Engineer: The target is a Clostridium resolvase/invertase-type recombinase catalytic domain-containing protein, with this sequence: MNIGYIRVSIVEQNESKQVEVLKKYNMDKVFTEKISAKNADRPELKAMIKFAREGDTIYVYSLDRLAKSTKDLLNIVKELQLKGIHLVSYKENMDTSTDIGKLMITMIDAIAEFERINLLERQKEGMAK

The starting design is a 73-residue minibinder: MEEEIEKLRKKLRSVIRIARRLMKSLFEKIANGPNDLDKFKKEFKEIEILRNYARKLLRKIEKLEEELKKENQ

This is the structural model for those sequences.
Amino acid sequence: MNIGYIRVSIVEQNESKQVEVLKKYNMDKVFTEKISAKNADRPELKAMIKFAREGDTIYVYSLDRLAKSTKDLLNIVKELQLKGIHLVSYKENMDTSTDIGKLMITMIDAIAEFERINLLERQKEGMAK
Amino acid sequence: MEEEIEKLRKKLRSVIRIARRLMKSLFEKIANGPNDLDKFKKEFKEIEILRNYARKLLRKIEKLEEELKKENQ
């Protein structure tokens, strides 16, 4: 099953670019998230992951429409992989079912690790003076 | 012992700087179109080597810092 996930802010409320791009994938179901600045809870994302089954593919316009941070993205991708669910992101040209997509996931994991180490080293460098 | 720890921390900071530059360059290449898969595999291997080296440096620093604490007690 082809599943779309669309996220917009309540302020922006413009989802037309994401809808236009995702039409190319012949989506069977679409989950649309509208997030306020006050409450960043994502019930549609949670509902979509519960709905999706092994062999399904989730399509997003870009990774920043799916995840709030690199750590958040890794957690989402890990959950999808455990369920056998594929992820495709148009803007990053990423498909987790391909060898390139799998390597990109390893890259995202490396980024998160080095950013954590870099933050800790900057804190220690400042404390050493 | 404190000199050795600082020497290792300088190495770690250099590894982090190199890795961040390499990862940024690689991500831009992947996002900008079709590329040679074997070329990407090589660059990913280099990133993994840097990750492993950074982890080794961190473990060595932690061991020396623990030794330093025991000497001061």
């Amino acid at each position: 099953m082809n599943i779309g996930y669309i996220r917009v802010s309540i302020v922006e409320q413009n989802e037309s670019k994401q809808v236009e791009v995702l039409k190319k994938y012949n989506m069977d179901k679409v989950f649309t998230e509208k997030i306020s600045a006050k409450n960043a809870d994502r019930p549609e994302l949670k509902a979509m992951i519960k709905f999706a089954r092994e062999g399904d593919t989730i399509y997003v316009y870009s990774l920043d429409r799916l995840a709030k941070s690199t750590k958040d993205l890794l957690n989402i991708v890990k959950e999808l992989q455990l369920k056998g669910i594929h992820l495709v992101s148009y803007k990053e040209n990423m498909d987790t079912s391909t060898d390139i997509g799998k390597l990109m996931i390893t890259m995202i994991d490396a980024i998160a690790e080095f950013e954590r180490i870099n933050l800790l080293e900057r804190q220690k460098e400042g404390m050493a003076k | 012992m404190e000199e050795e720890i600082e020497k290792l921390r300088k190495k770690l900071r250099s590894v982090i700087r190199i890795a961040r530059r390499l990862m940024k360059s690689l991500f831009e290449k992947i996002a900008n179109g079709p590329n040679d898969l074997d070329k990407f595999k090589k660059e990913f291997k280099e990133i993994e080597i840097l990750r492993n080296y950074a982890r080794k440096l961190l473990r060595k620093i932690e061991k020396l810092e623990e030794e330093l604490k025991k000497e001061n007690q």

Where do they meet?

Analyst: Two binder helices lie against a mostly helical site. The target offers a hydrophobic strip running from Ile100 through Met107 to Phe114 and Ile117, with charged residues such as Asp109, Glu113, Glu121 and Lys124 nearby. Every structure and binding outcome here is computed rather than measured.

Engineer: Does Arg51Gln make this binder stickier to the target?

Analyst: No, it is predicted to be less sticky. Arg51, on the binder's second helix, forms salt bridges with target Asp109 and Glu113 and rests against Ala110 and Phe114. Neutral glutamine cannot pair those charges, which may be why the variant has no reliable pose. Arginine stays.

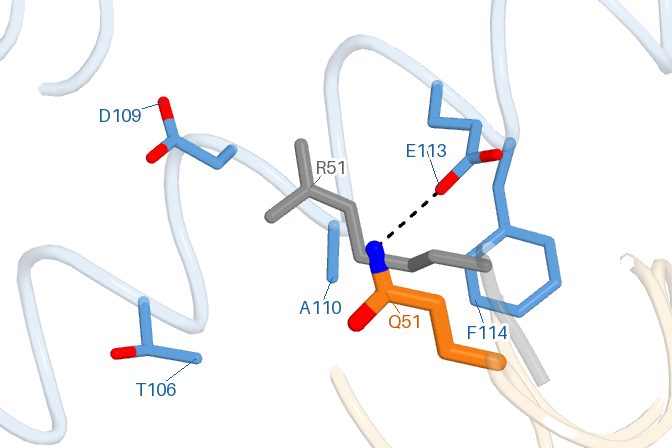
Arg51Gln near target Asp109, Glu113 and Phe114, with the old side chain gray, the new one orange and target residues blue. The close-ups each come from a single predicted structure, whose polar contacts are dashed; a bond that most other predictions lack is treated as absent in the text.

Engineer: What's the binding outcome of Arg20Glu/Leu26Phe?

Analyst: No meaningful shift is predicted. On the first helix, Glu20 removes a like-charge approach to target Arg122 but only grazes Asn118. Phe26 extends leucine's contact with target Met107 to Leu103 and Met104. Both look helpful, so the contacts don't explain the tie. Neither is kept.

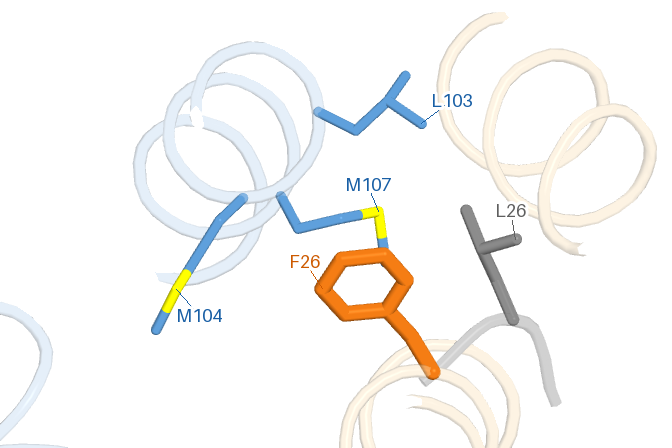
Leu26Phe beside target Leu103, Met104 and Met107.

Engineer: How does Arg9Ser/Arg55Tyr alter the way the binder recognises the target?

Analyst: Predicted recognition worsens sharply. Binder Arg9, on the first helix, pairs with target Glu121, and Arg55, on the second, with Glu113. Both positive charges go, and no dependable pose emerges. This variant cannot apportion the blame, and the starting design stands.

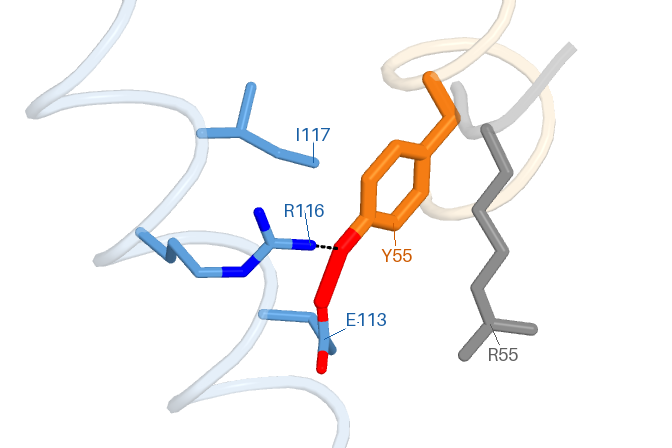
Arg55Tyr beside target Glu113, Arg116 and Ile117.

Engineer: Does Met23Val/Phe44Tyr make the binder stick better?

Analyst: Yes, it improves predicted binding. Val23, on the first helix, keeps methionine's contacts with target Met107, Ile111 and Phe114 but loses Ala110. Tyr44, on the second, keeps target Leu103 and trades Met107 for Thr106. Binder Phe27 also reaches target Ile108, and binder Ile30 reaches Leu103. The helices may settle better onto the strip, though neither mutation can be credited alone here. This becomes the working design.

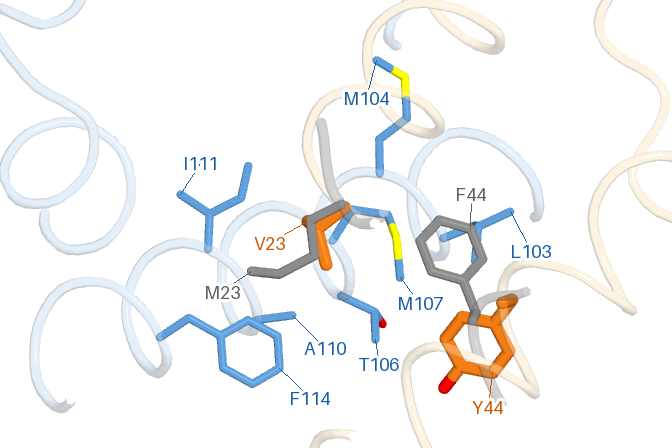
Met23Val/Phe44Tyr among target Leu103, Thr106, Met107, Ile111 and Phe114.

Engineer: Does Arg55Met make it stickier?

Analyst: No, it is predicted to be far less sticky. Methionine is long and flexible like arginine but cannot form the salt bridge to target Glu113, and the binder's placement becomes uncertain. That suggests this pairing is an anchor. Arg55 stays.

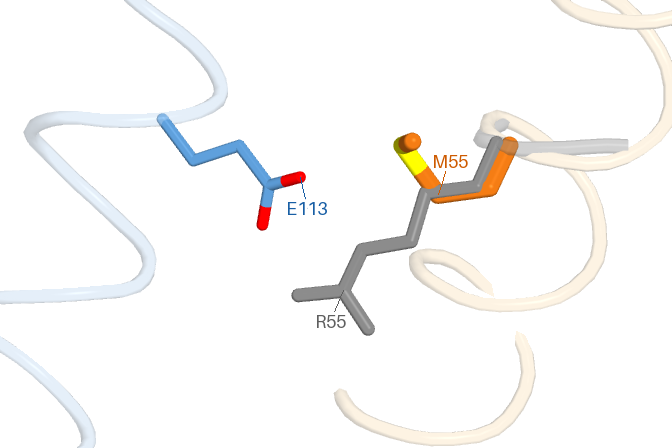
Arg55Met near target Glu113, with the variant laid onto the earlier design's pose.

Engineer: What's the binding outcome of Val23Phe?

Analyst: A predicted reduction. The ring keeps valine's contacts with target Met107, Ile111 and Phe114 and adds Ala110. However, binder Arg13 loses its salt bridge to target Glu121, and binder Arg20 leaves Asn118. Bulk in the middle of the interface may shift the first helix, so valine stays.

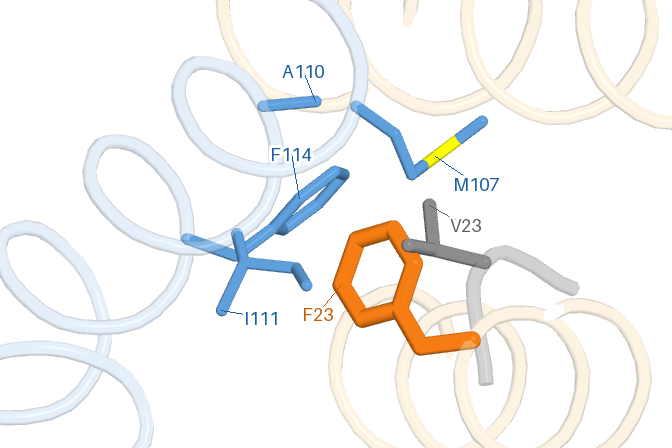
Val23Phe against target Met107, Ala110, Ile111 and Phe114.

Engineer: How does Leu26Met alter recognition?

Analyst: Recognition worsens in the prediction. Methionine keeps target Met107 and adds Leu103, while binder Arg13 and Arg20 again lose target Glu121 and Asn118. The local contacts don't explain the drop, but as with Phe26, touching more of the strip brings no evident benefit. Leucine stays.

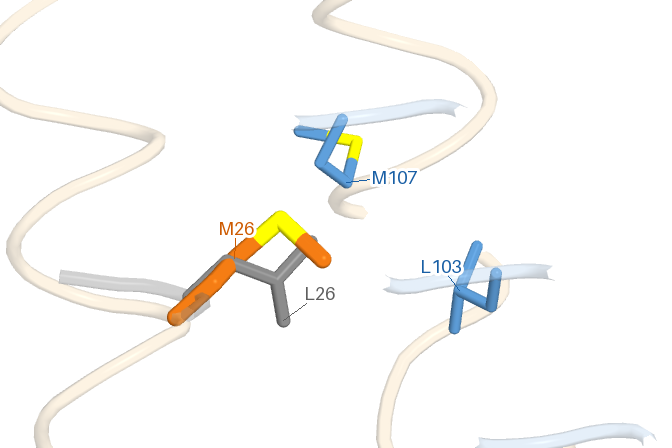
Leu26Met beside target Leu103 and Met107, with the old binder laid onto the new pose.

Engineer: Does the binder hold on better with Arg13Lys/Leu37Ile?

Analyst: No, modelled binding gets worse. In the working design, first-helix Arg13 bridges target Glu121 and Glu125, whereas lysine pairs only with Glu125. On the second helix, Ile37 keeps target Asp99 and Ile100 but loses leucine's reach to Leu103. Either conservative swap could be responsible, and both are dropped.

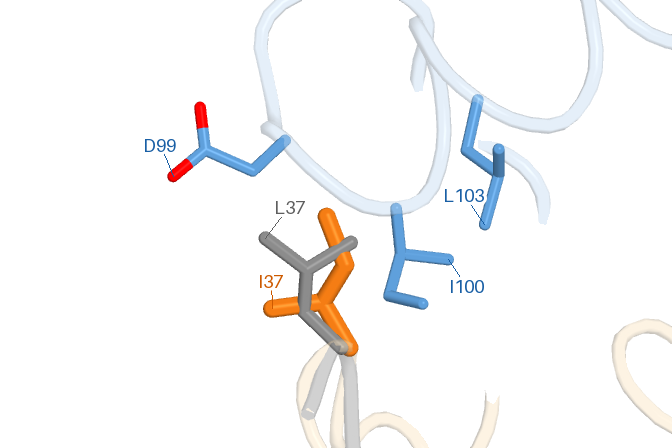
Leu37Ile beside target Asp99, Ile100 and Leu103.

Engineer: Is the binder stickier with Tyr44Phe?

Analyst: No, it is predicted to be about equally sticky. Without the hydroxyl, the ring keeps target Leu103 and returns from Thr106 to Met107. Since this undoes half of Met23Val/Phe44Tyr at no clear cost, Val23 probably supplies most of that gain. The working design keeps Tyr44.

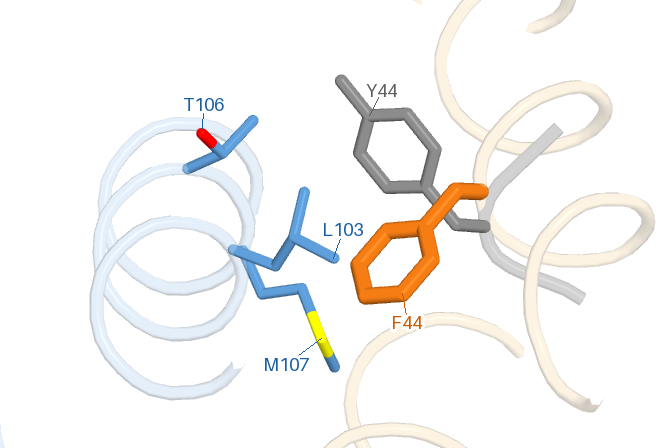
Tyr44Phe beside target Leu103, Thr106 and Met107.

Engineer: What's the binding outcome of Arg9Ser alone?

Analyst: A reduction in predicted binding. Arginine pairs with target Glu121 and lies against Lys124 despite their like charges. Serine hardly reaches Glu121 and leaves Lys124, so it is probably too short for this position. Arg9 stays.

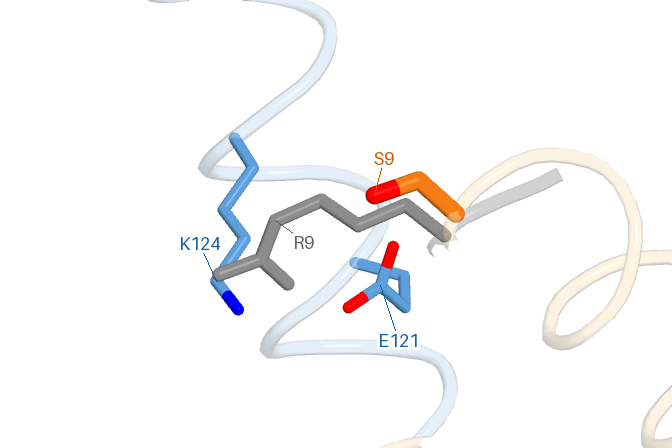
Arg9Ser near target Glu121 and Lys124.

Engineer: How does Tyr44Trp change recognition of the target?

Analyst: Predicted recognition improves. Tryptophan keeps tyrosine's contacts with target Leu103 and Thr106 and adds Met107 and Ala110. Its broad ring system plausibly covers a patch that phenylalanine and tyrosine each cover only partly, even though binder Ile30 and Leu37 give up Leu103. Trp44 joins the working design.

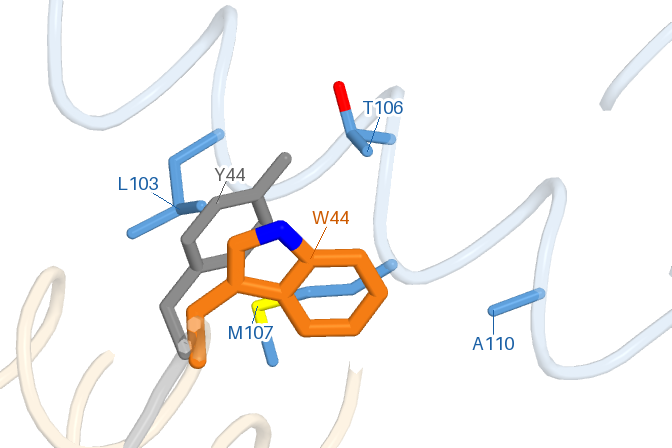
Tyr44Trp against target Leu103, Thr106, Met107 and Ala110.

Engineer: Does Ala19Thr help the binder stick?

Analyst: No, predicted binding stays roughly where it was. Both side chains at this first-helix position touch target Phe114, so threonine's extra size finds no new partner. Elsewhere, binder Glu65 gains a salt bridge to target Lys124 while binder Arg13 loses Glu121. Alanine stays.

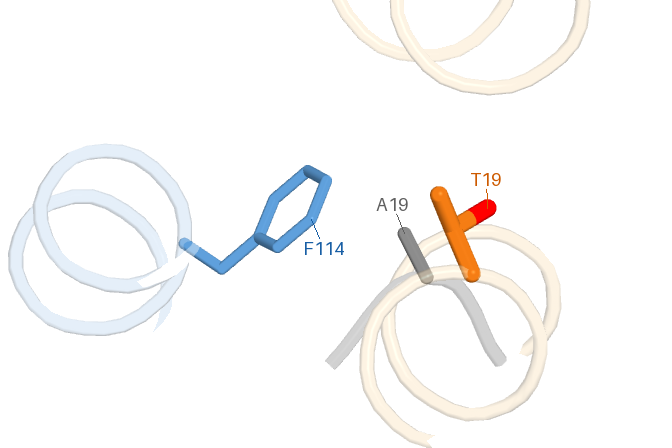
Ala19Thr beside target Phe114.

Engineer: Does Ile16Asp make it stickier?

Analyst: No, it is expected to be less sticky. Ile16, on the first helix, nestles against target Phe114, Ile117 and Asn118, while aspartate retains only Phe114. A short, charged group probably covers this greasy surface poorly and is costly to pull out of water. Isoleucine stays.

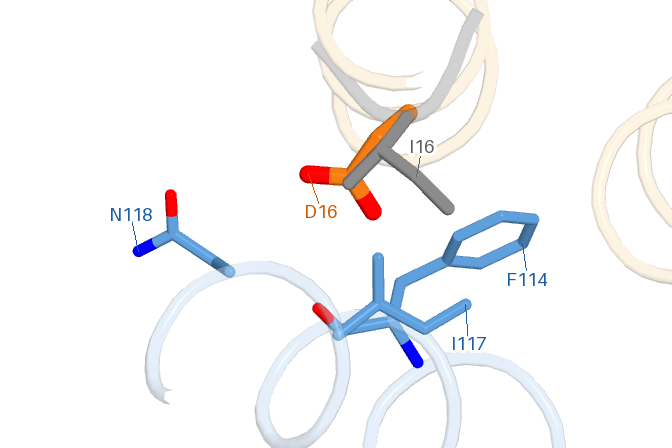
Ile16Asp near target Phe114, Ile117 and Asn118.

Engineer: What's the binding outcome of Arg9His?

Analyst: No meaningful shift is predicted. Histidine replaces the salt bridge to target Glu121 with a hydrogen bond and still rests against Lys124, without the like-charge approach. Taken with serine, this suggests that reach and a polar contact matter more here than a full charge. Arg9 remains.

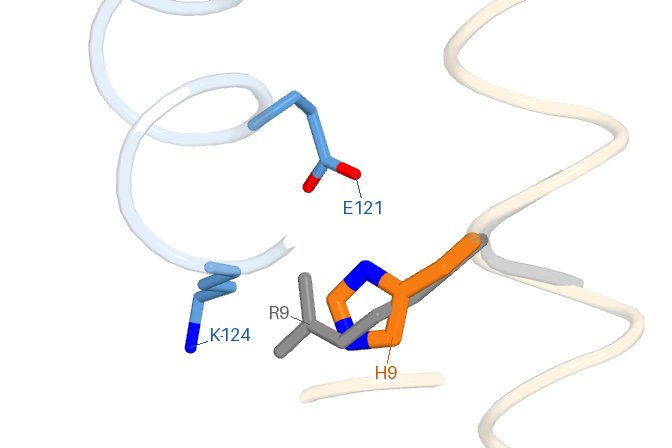
Arg9His beside target Glu121 and Lys124.

Engineer: How does Leu37Lys affect recognition?

Analyst: Modelled recognition worsens. Leucine sits against target Asp99 and Ile100 at one end of the strip. Lysine might seem a partner for Asp99, but it makes no lasting contact with the target. Hydrophobic packing appears to be what counts here, and leucine stays.

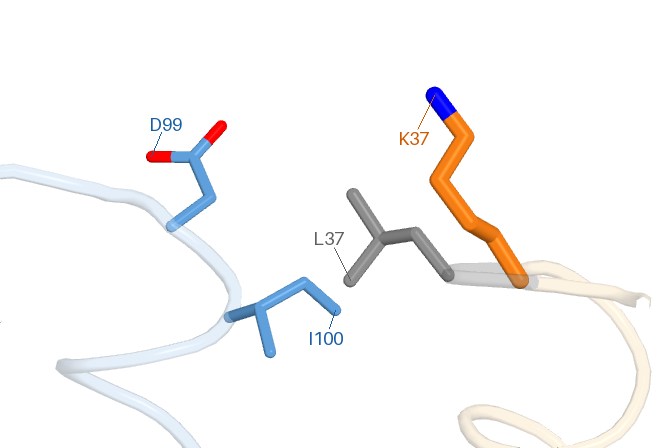
Leu37Lys near target Asp99 and Ile100.

Engineer: Does the binder stick better with Arg55Leu/Glu65Met?

Analyst: No, predicted binding is worse. Leu55 gives up the salt bridge to target Glu113 and only brushes it and Ile117. Further along the second helix, Met65 loses glutamate's faint touch on target Lys124, which pairs with binder Glu62 instead. Binder Arg51 also loses its bridge to target Asp109. Losing Arg55 is the likelier cause, given Arg55Met, but this variant doesn't isolate it. Neither mutation is kept.

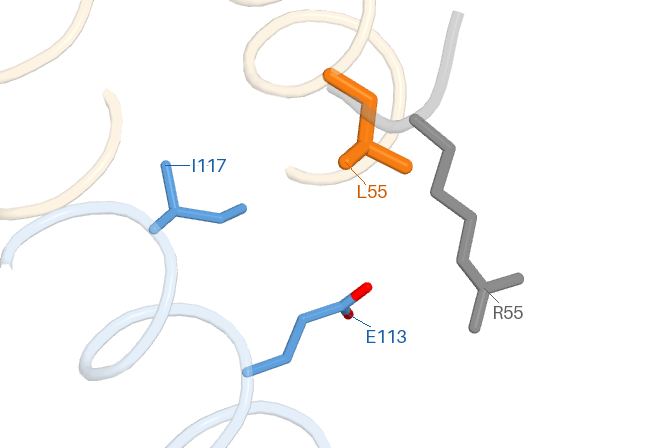
Arg55Leu near target Glu113 and Ile117.

Engineer: Does Phe40Leu make this binder stickier?

Analyst: Yes, it is predicted to be stickier. In the working design, Phe40 on the second helix only skims target Ile100 and Leu103. Leucine packs against Ile100, and binder Ile30 now reaches it too. Binder Glu65 pairs with target Lys124, although binder Arg13 loses Glu121. The smaller side chain may let both helices close around Ile100. Leu40 enters the working design.

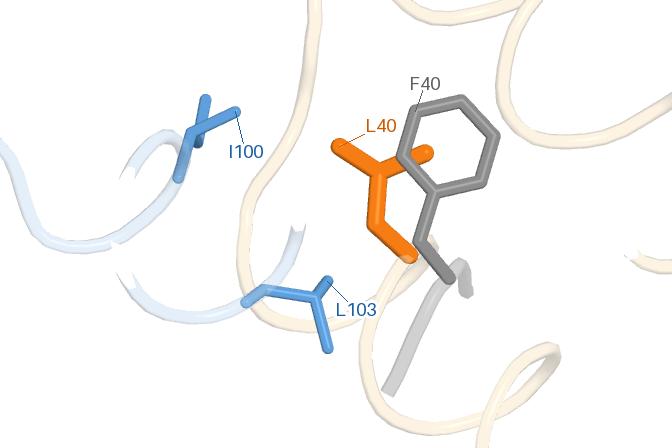
Phe40Leu beside target Ile100 and Leu103.

Engineer: What's the binding outcome of Phe27His/Arg55Lys?

Analyst: A large predicted reduction, with no trustworthy pose. Phe27, on the first helix, covers target Met104, Met107 and Ile108, a nonpolar patch likely to suit histidine less. Lys55 keeps the charge but lacks arginine's reach and forked end for gripping target Glu113. Either or both could be responsible, and neither is kept.

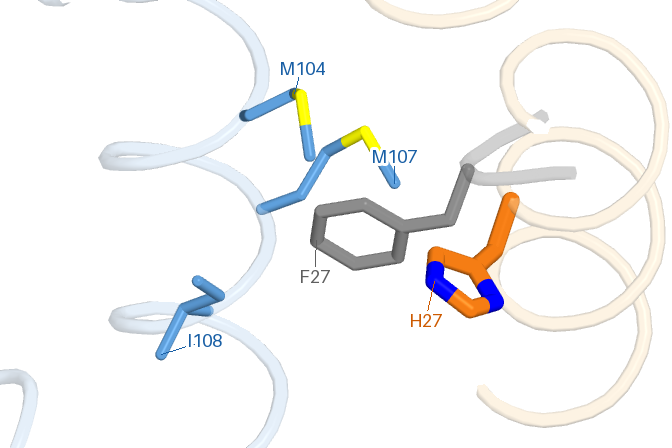
Phe27His near target Met104, Met107 and Ile108.

Engineer: Which design comes out best overall?

Analyst: The one carrying Met23Val/Phe40Leu/Phe44Trp relative to the start. It has far better predicted binding and a confidently modelled interface. Its sequence is: MEEEIEKLRKKLRSVIRIARRLVKSLFEKIANGPNDLDKLKKEWKEIEILRNYARKLLRKIEKLEEELKKENQ

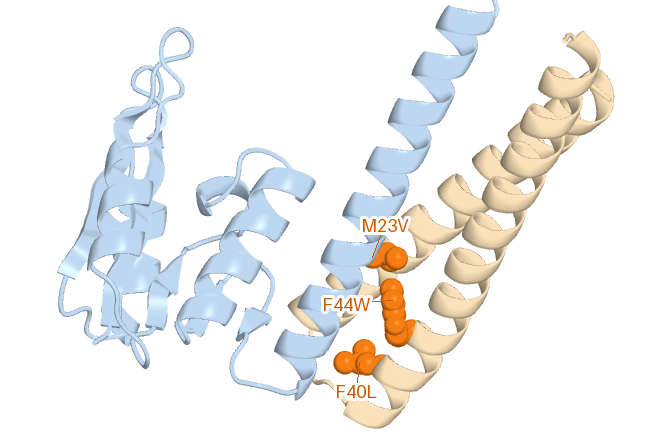
The whole final complex, with the target pale blue, the binder pale orange and side chains that differ from the start as orange spheres.

Engineer: What does this target want from a binder?

Analyst: The predictions favor hydrophobic side chains sized to their places along the strip. That means compact valine at binder position 23 against target Met107 and Ile111, broad tryptophan at 44 spanning target Leu103 to Ala110, and leucines at 37 and 40 around target Ile100. Binder Ile16 covers target Phe114 and Ile117. Binder Phe27 covers target Met104, Met107 and Ile108, though it is never changed alone.

Beside the strip, they favor arginines at binder positions 51 and 55, facing target Asp109 and Glu113. Every variant replacing either fares worse. Binder position 9 needs a polar side chain that reaches target Glu121, with arginine and histidine both serving.

The predictions argue against neutralising Arg51 or Arg55, putting aspartate at 16 or lysine at 37, and shrinking position 9 to serine. They also discourage phenylalanine at 23 and methionine at 26, where touching more of the target comes with weaker modelled binding.